# An antibody loop along a target strand

The starting design is an antibody Fv whose heavy-chain CDR3 lies along a strand in a Nocardiaceae Rho termination factor N-terminal domain-containing protein.

Target: MARLATFVHVHGKDGTSQVFGPDDEVPKWALAQITNPRAWAEQPEVEDLGPAYPEGEPSESWKVPALIAYAHDKEIDLGDAKRKDDILKIILEEHDDGAGTDTDQQD

Starting design: VH: EVKLVESGGGLVQPGGSLKLSCATSGFTFSNNFMYWVRQNSEKRLEWVAFITGKDGNTFYADIVKGRFTISRDNAKNTLYLQMSRLKSEDTAMYYCTRYNYDENGVLLSDELYPDWGQGTLVTVSA VL: DIQMTQTTSSLSASLGDRVTISCRASQDIRNTLNWYQQKPDGTVKLLIFYASKLYSGVPSRFSGSGSGTDYSLTISNLEQEDIATYFCQQLFTQPWTFGGGTKLEIL

Numbering is sequential along each chain. HC and LC mark the binder's heavy and light chains; unmarked residues are the target's. The loop forms backbone hydrogen bonds with Phe7, His9 and His11, while its side chains reach Gln33 through Ala39.

All structures and outcomes are computed, with no experiment to confirm them. Each trial is compared with the reference, the best design so far.

## The heavy-chain loop and its neighbours

What follows from HC Asn104 to Gln and HC Asp110 to Ala? The asparagine hydrogen-bonds to Gln33 and Thr35; the aspartate salt-bridges Arg38. Predicted affinity is far lower, with no reliable pose. A longer amide may overshoot its partners, though the lost charge could also matter.

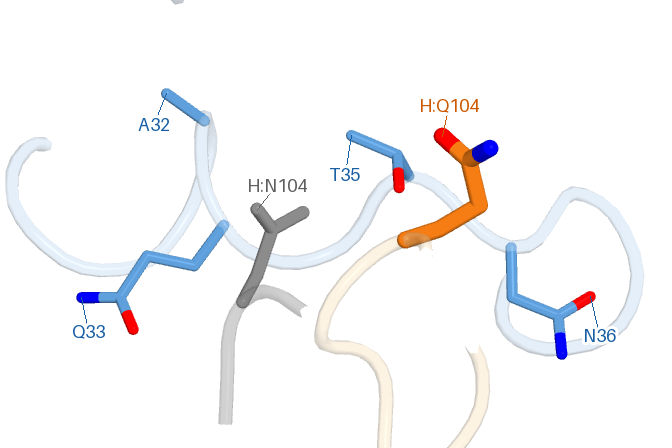
HC Asn104 to Gln near Gln33 and Thr35, with the old side chain gray, the new orange and the target blue. Only one of the repeated predictions is pictured each time, with dashes for its possible hydrogen bonds; a bond that most other predictions lack is treated as absent in the text.

How do HC Ser109 to Pro, LC Thr32 to Phe, LC Leu91 to Phe and LC Phe92 to Leu fare? The serine bonds to Phe7's backbone and the leucine grazes His9; the others lack steady contacts. They are expected to hurt greatly, and placement becomes uncertain. Proline has no backbone NH, so it may disrupt strand pairing.

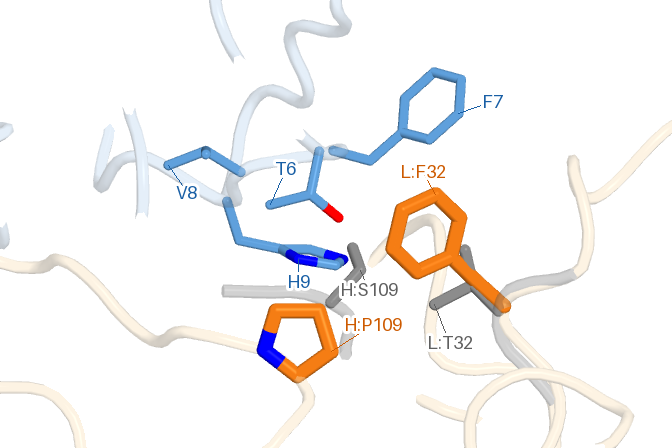
HC Ser109 to Pro and LC Thr32 to Phe near Phe7 and His9.

What about HC Gly105 to Asn, at the backbone bond with His11, and HC Glu111 to Asp, at a salt bridge with Arg38? Predicted affinity is higher, making this the reference. Both interactions survive. HC Asn104 gains a bond to Gln33 and LC Arg30 one to Val19, while HC Asp110 loses its salt bridge. Replacing flexible glycine may steady the loop, but neither replacement is tested alone.

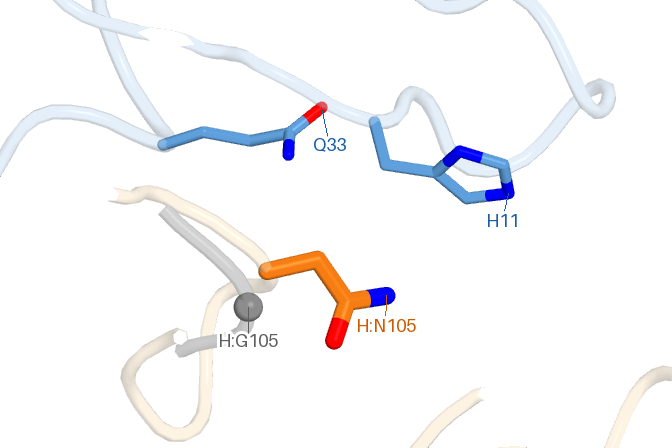
HC Gly105 to Asn near His11 and Gln33.

Take HC Glu103 to Tyr, HC Asn104 to Leu, HC Val106 to Tyr and HC Asp110 to Thr: what results? The asparagine holds Gln33 and Thr35, and the valine meets Val10, Gln33 and Ile34; the acids only brush the target. Predicted affinity falls steeply, without a dependable pose. Leucine's side chain cannot hydrogen-bond, and tyrosine may crowd the valine's site.

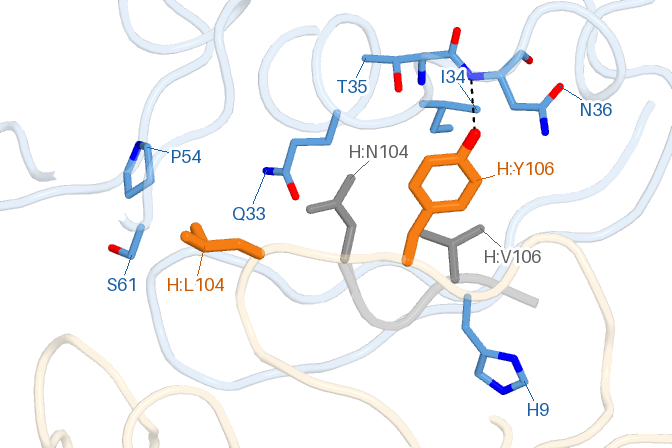
HC Val106 to Tyr and HC Asn104 to Leu near Gln33, Ile34 and Thr35.

What do HC Val106 to Ile, against Val10, Gln33 and Ile34, and LC Tyr50 to Asp, against Phe7, do? The pair is expected to hurt badly. Isoleucine loses Ile34, and aspartate bonds to Thr6 while still touching Phe7. The new bonds from the third trial vanish, although HC Asp110 regains Arg38. Extra bulk may shift the loop, or Phe7 may favor an aromatic neighbour.

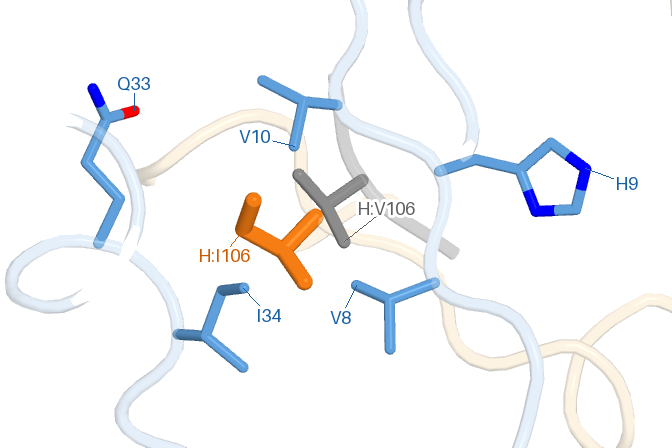
HC Val106 to Ile near Val10, Gln33 and Ile34.

And HC Val106 to Met, HC Leu108 to Thr, HC Ser109 to Phe and LC Tyr50 to Val? The valine meets Val10 and Ile34, the leucine spans Thr6, Val8, Asn36, Arg38 and Ala39, and the others touch Phe7. Predicted affinity is much lower, and the model cannot place the binder confidently. Small, polar threonine probably covers less of the leucine's patch.

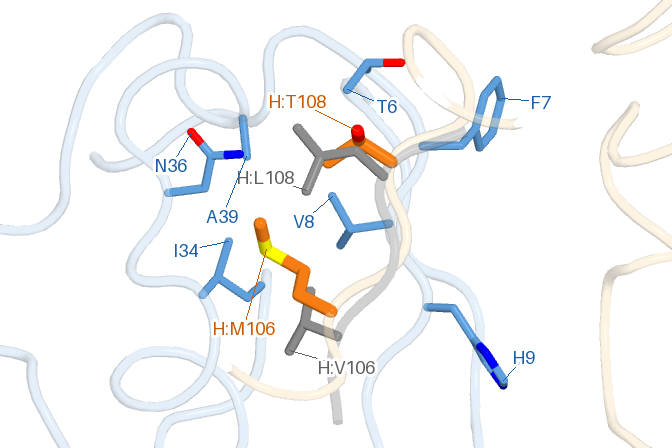
HC Val106 to Met and HC Leu108 to Thr near Val8, Ile34 and Ala39.

## Around His9, His11 and Gly15

What comes of HC Phe33 to Leu, HC Asp111 to Ser, LC Thr32 to Asp and LC Phe92 to Leu? Respectively, the originals touch His11, Arg38, His9 with Val19, and Val19. A large loss in affinity is predicted, and no trustworthy pose emerges. Removing a salt bridge and putting charge beside nonpolar Val19 are both plausible causes.

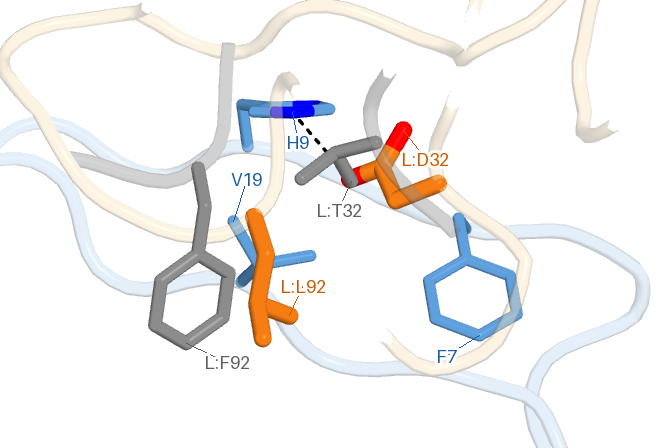
LC Thr32 to Asp and LC Phe92 to Leu near His9 and Val19.

Where do HC Asn57 to Gln, HC Pro114 to Leu, LC Gln94 to Lys and LC Pro95 to Asn lead? The original glutamine grazes His11 and Ser17; the rest lack steady contacts. They are expected to help, and this design becomes the reference. HC Gln57 bonds to Lys13's backbone, while LC Lys94 bonds to Gly15's backbone and rests against Ser17. Longer reach may explain the gain, though the proline replacements could contribute indirectly.

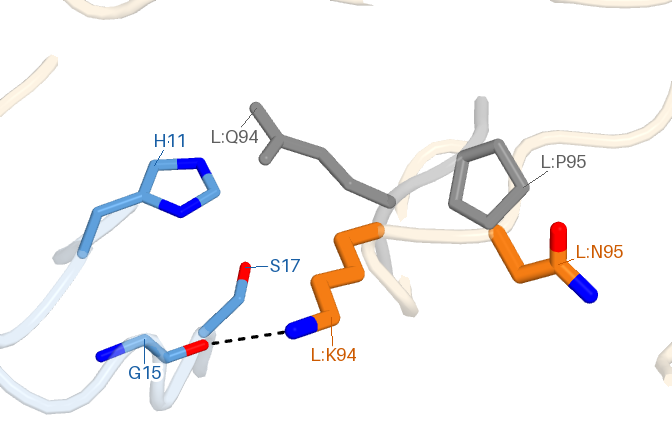
LC Gln94 to Lys and LC Pro95 to Asn near Gly15 and Ser17.

What is the effect of HC Ser109 to Val, at Phe7, and LC Thr32 to Ser, at His9 and Val19? Predicted affinity is about the same, so the reference stays. Valine retains the backbone pairing and packing, suggesting that the lost hydroxyl is dispensable. The smaller LC Ser32 only skims its partners.

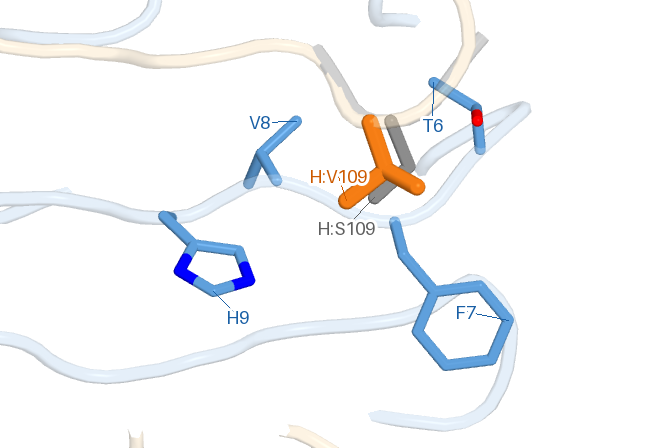
HC Ser109 to Val near Phe7.

How about HC Tyr101 to His, HC Asn105 to His, HC Ser109 to His and LC Lys94 to Arg? These positions meet His9, His11, Phe7, and Gly15 with Ser17, respectively. Predicted affinity drops sharply. Strand pairing persists, but HC His101 loses His9 and LC Arg94 loses Ser17. Backbone bonds apparently need the surrounding packing.

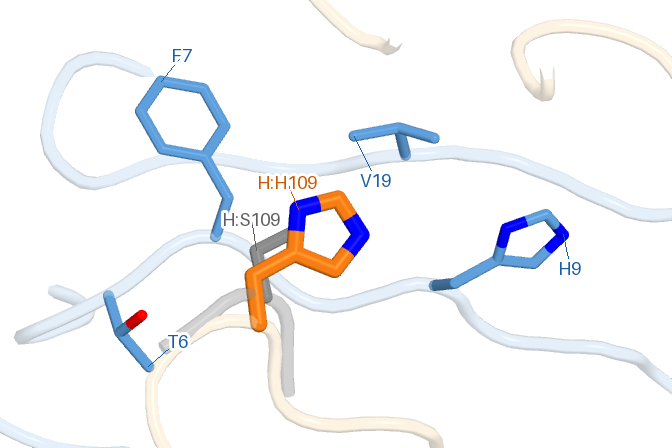
HC Ser109 to His near Phe7 and His9.

## The strand and its flanks

What happens with HC Leu107 to Gln, LC Arg30 to Tyr, LC Tyr50 to Met and LC Leu91 to Glu? The first lies against His9, the second salt-bridges Asp24, the third touches Phe7, and the last grazes His9 and Val19. The set is expected to hurt. HC Gln107 and LC Glu91 add bonds to His9, and LC Tyr30 reaches Phe7 as LC Met50 largely leaves it. These gains seemingly cannot repay the lost packing and salt bridge.

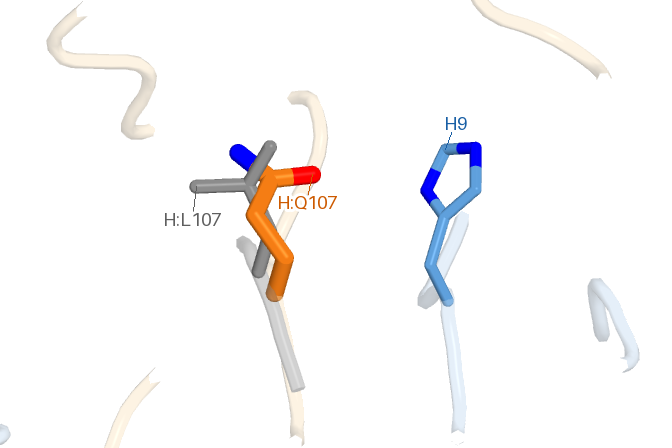
HC Leu107 to Gln beside His9.

What of HC Phe33 to Gly, HC Phe59 to Gln, LC Arg30 to Val and LC Leu91 to Gln? The first three contact His11, Gly15 and Asp24, respectively; the leucine skims His9 and Val19. Predicted affinity is far lower. The first three contacts disappear, and a new backbone bond from LC Gln91 to His9 probably cannot replace two rings and a charge pair.

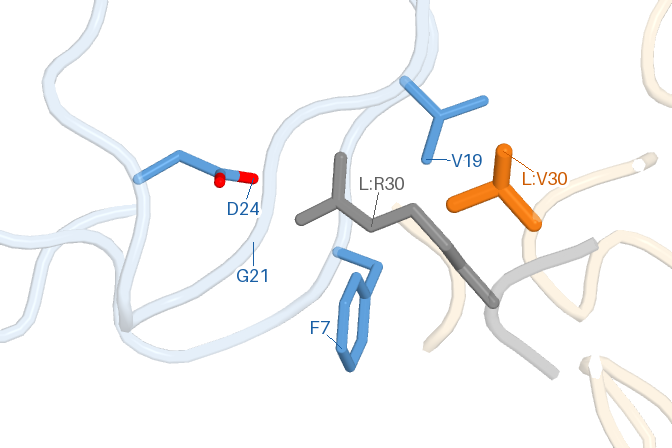
LC Arg30 to Val near Val19 and Asp24.

What do HC Gln57 to Asn, HC Ser109 to Pro, HC Asp111 to Glu and LC Lys94 to Leu bring? The originals bind Lys13, Phe7, Arg38 and Gly15, in that order. They are expected to hurt severely, leaving the pose unresolved. Two restore starting residues, so suspicion falls more on proline interrupting the pairing or leucine lacking lysine's amine.

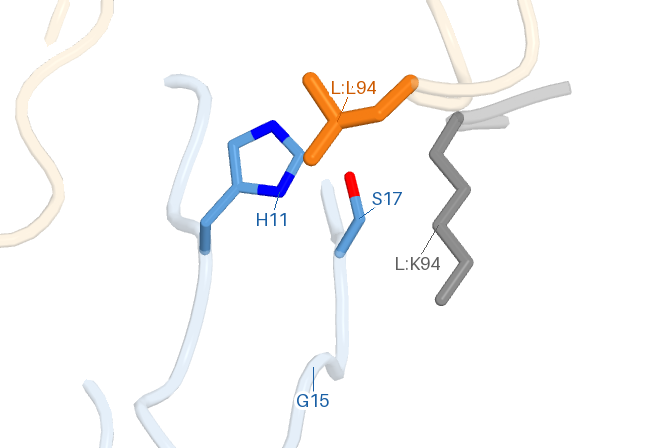
LC Lys94 to Leu near Gly15 and Ser17.

Consider HC Asn104 to Tyr, HC Asp110 to Asn, LC Arg30 to Gly and LC Lys94 to Arg: what changes? These sites engage Gln33 with Thr35, Thr6, Asp24, and Gly15 with Ser17. Predicted affinity is much lower, again without a credible pose. Tyrosine may be too bulky, and glycine cannot form the salt bridge.

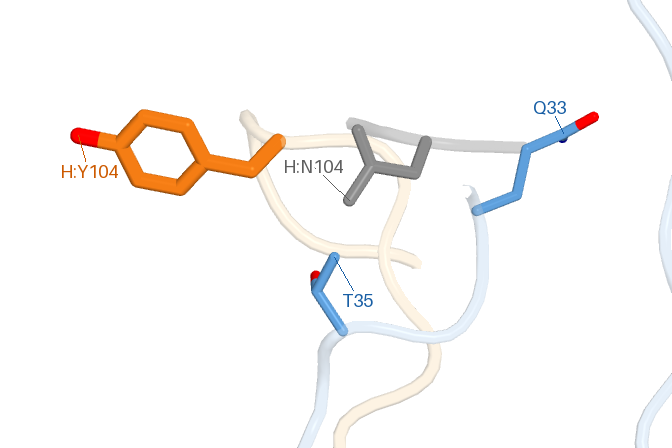
HC Asn104 to Tyr near Gln33 and Thr35.

How do HC Phe33 to Gln, HC Asn104 to His, HC Val106 to Thr and LC Lys94 to Val compare? The originals meet His11, Gln33 with Thr35, the Val10 patch, and Gly15 with Ser17. Together they are expected to hurt greatly. Histidine and threonine keep most contacts, but HC Gln33 barely reaches His11, LC Val94 cannot bond to Gly15, and HC Asp111 loses Arg38. Those losses, or added polarity against Val10, may be responsible.

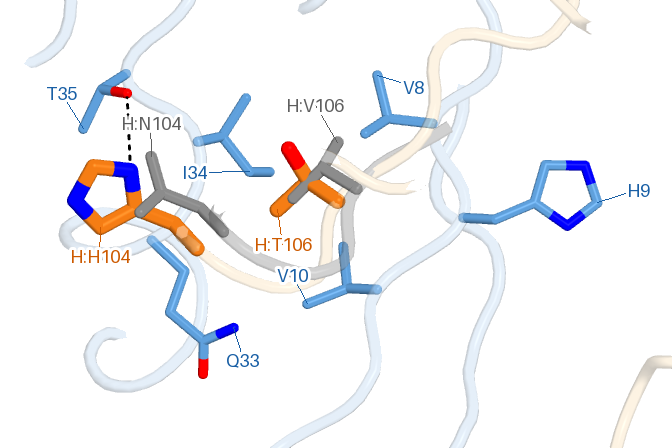
HC Val106 to Thr and HC Asn104 to His near Val10, Gln33 and Thr35.

## The whole interface

The eighth trial's design is best overall, carrying its own replacements and the third trial's. Its predicted affinity is far higher than the start's, with moderate confidence in the interface.

Final design: VH: EVKLVESGGGLVQPGGSLKLSCATSGFTFSNNFMYWVRQNSEKRLEWVAFITGKDGQTFYADIVKGRFTISRDNAKNTLYLQMSRLKSEDTAMYYCTRYNYDENNVLLSDDLYLDWGQGTLVTVSA VL: DIQMTQTTSSLSASLGDRVTISCRASQDIRNTLNWYQQKPDGTVKLLIFYASKLYSGVPSRFSGSGSGTDYSLTISNLEQEDIATYFCQQLFTKNWTFGGGTKLEIL

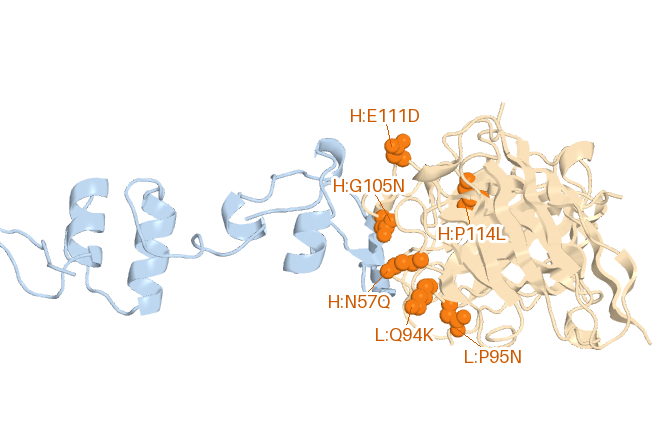
The final complex, with the target pale blue, the binder pale orange and the replaced side chains as orange spheres.

Because replacements came in groups, individual preferences remain inferences. The predictions favor backbone pairing from HC Asn105, HC Leu107 and HC Ser109 to His11, His9 and Phe7, with valine tolerated at HC 109. Alongside it, they favor a compact amide at HC 104, valine at HC 106 and nonpolar leucine at HC 107 and HC 108.

On the flanks, they favor aromatic rings at HC 33, HC 59, HC 101 and LC 50, an acid at HC 111 for Arg38, and arginine at LC 30 for Asp24. Long hydrogen-bond donors at HC 57 and LC 94 reach the backbone of Lys13 and Gly15. The predictions discourage proline at HC 109, extra bulk at HC 104 or HC 106, and trading established packing for new polar contacts.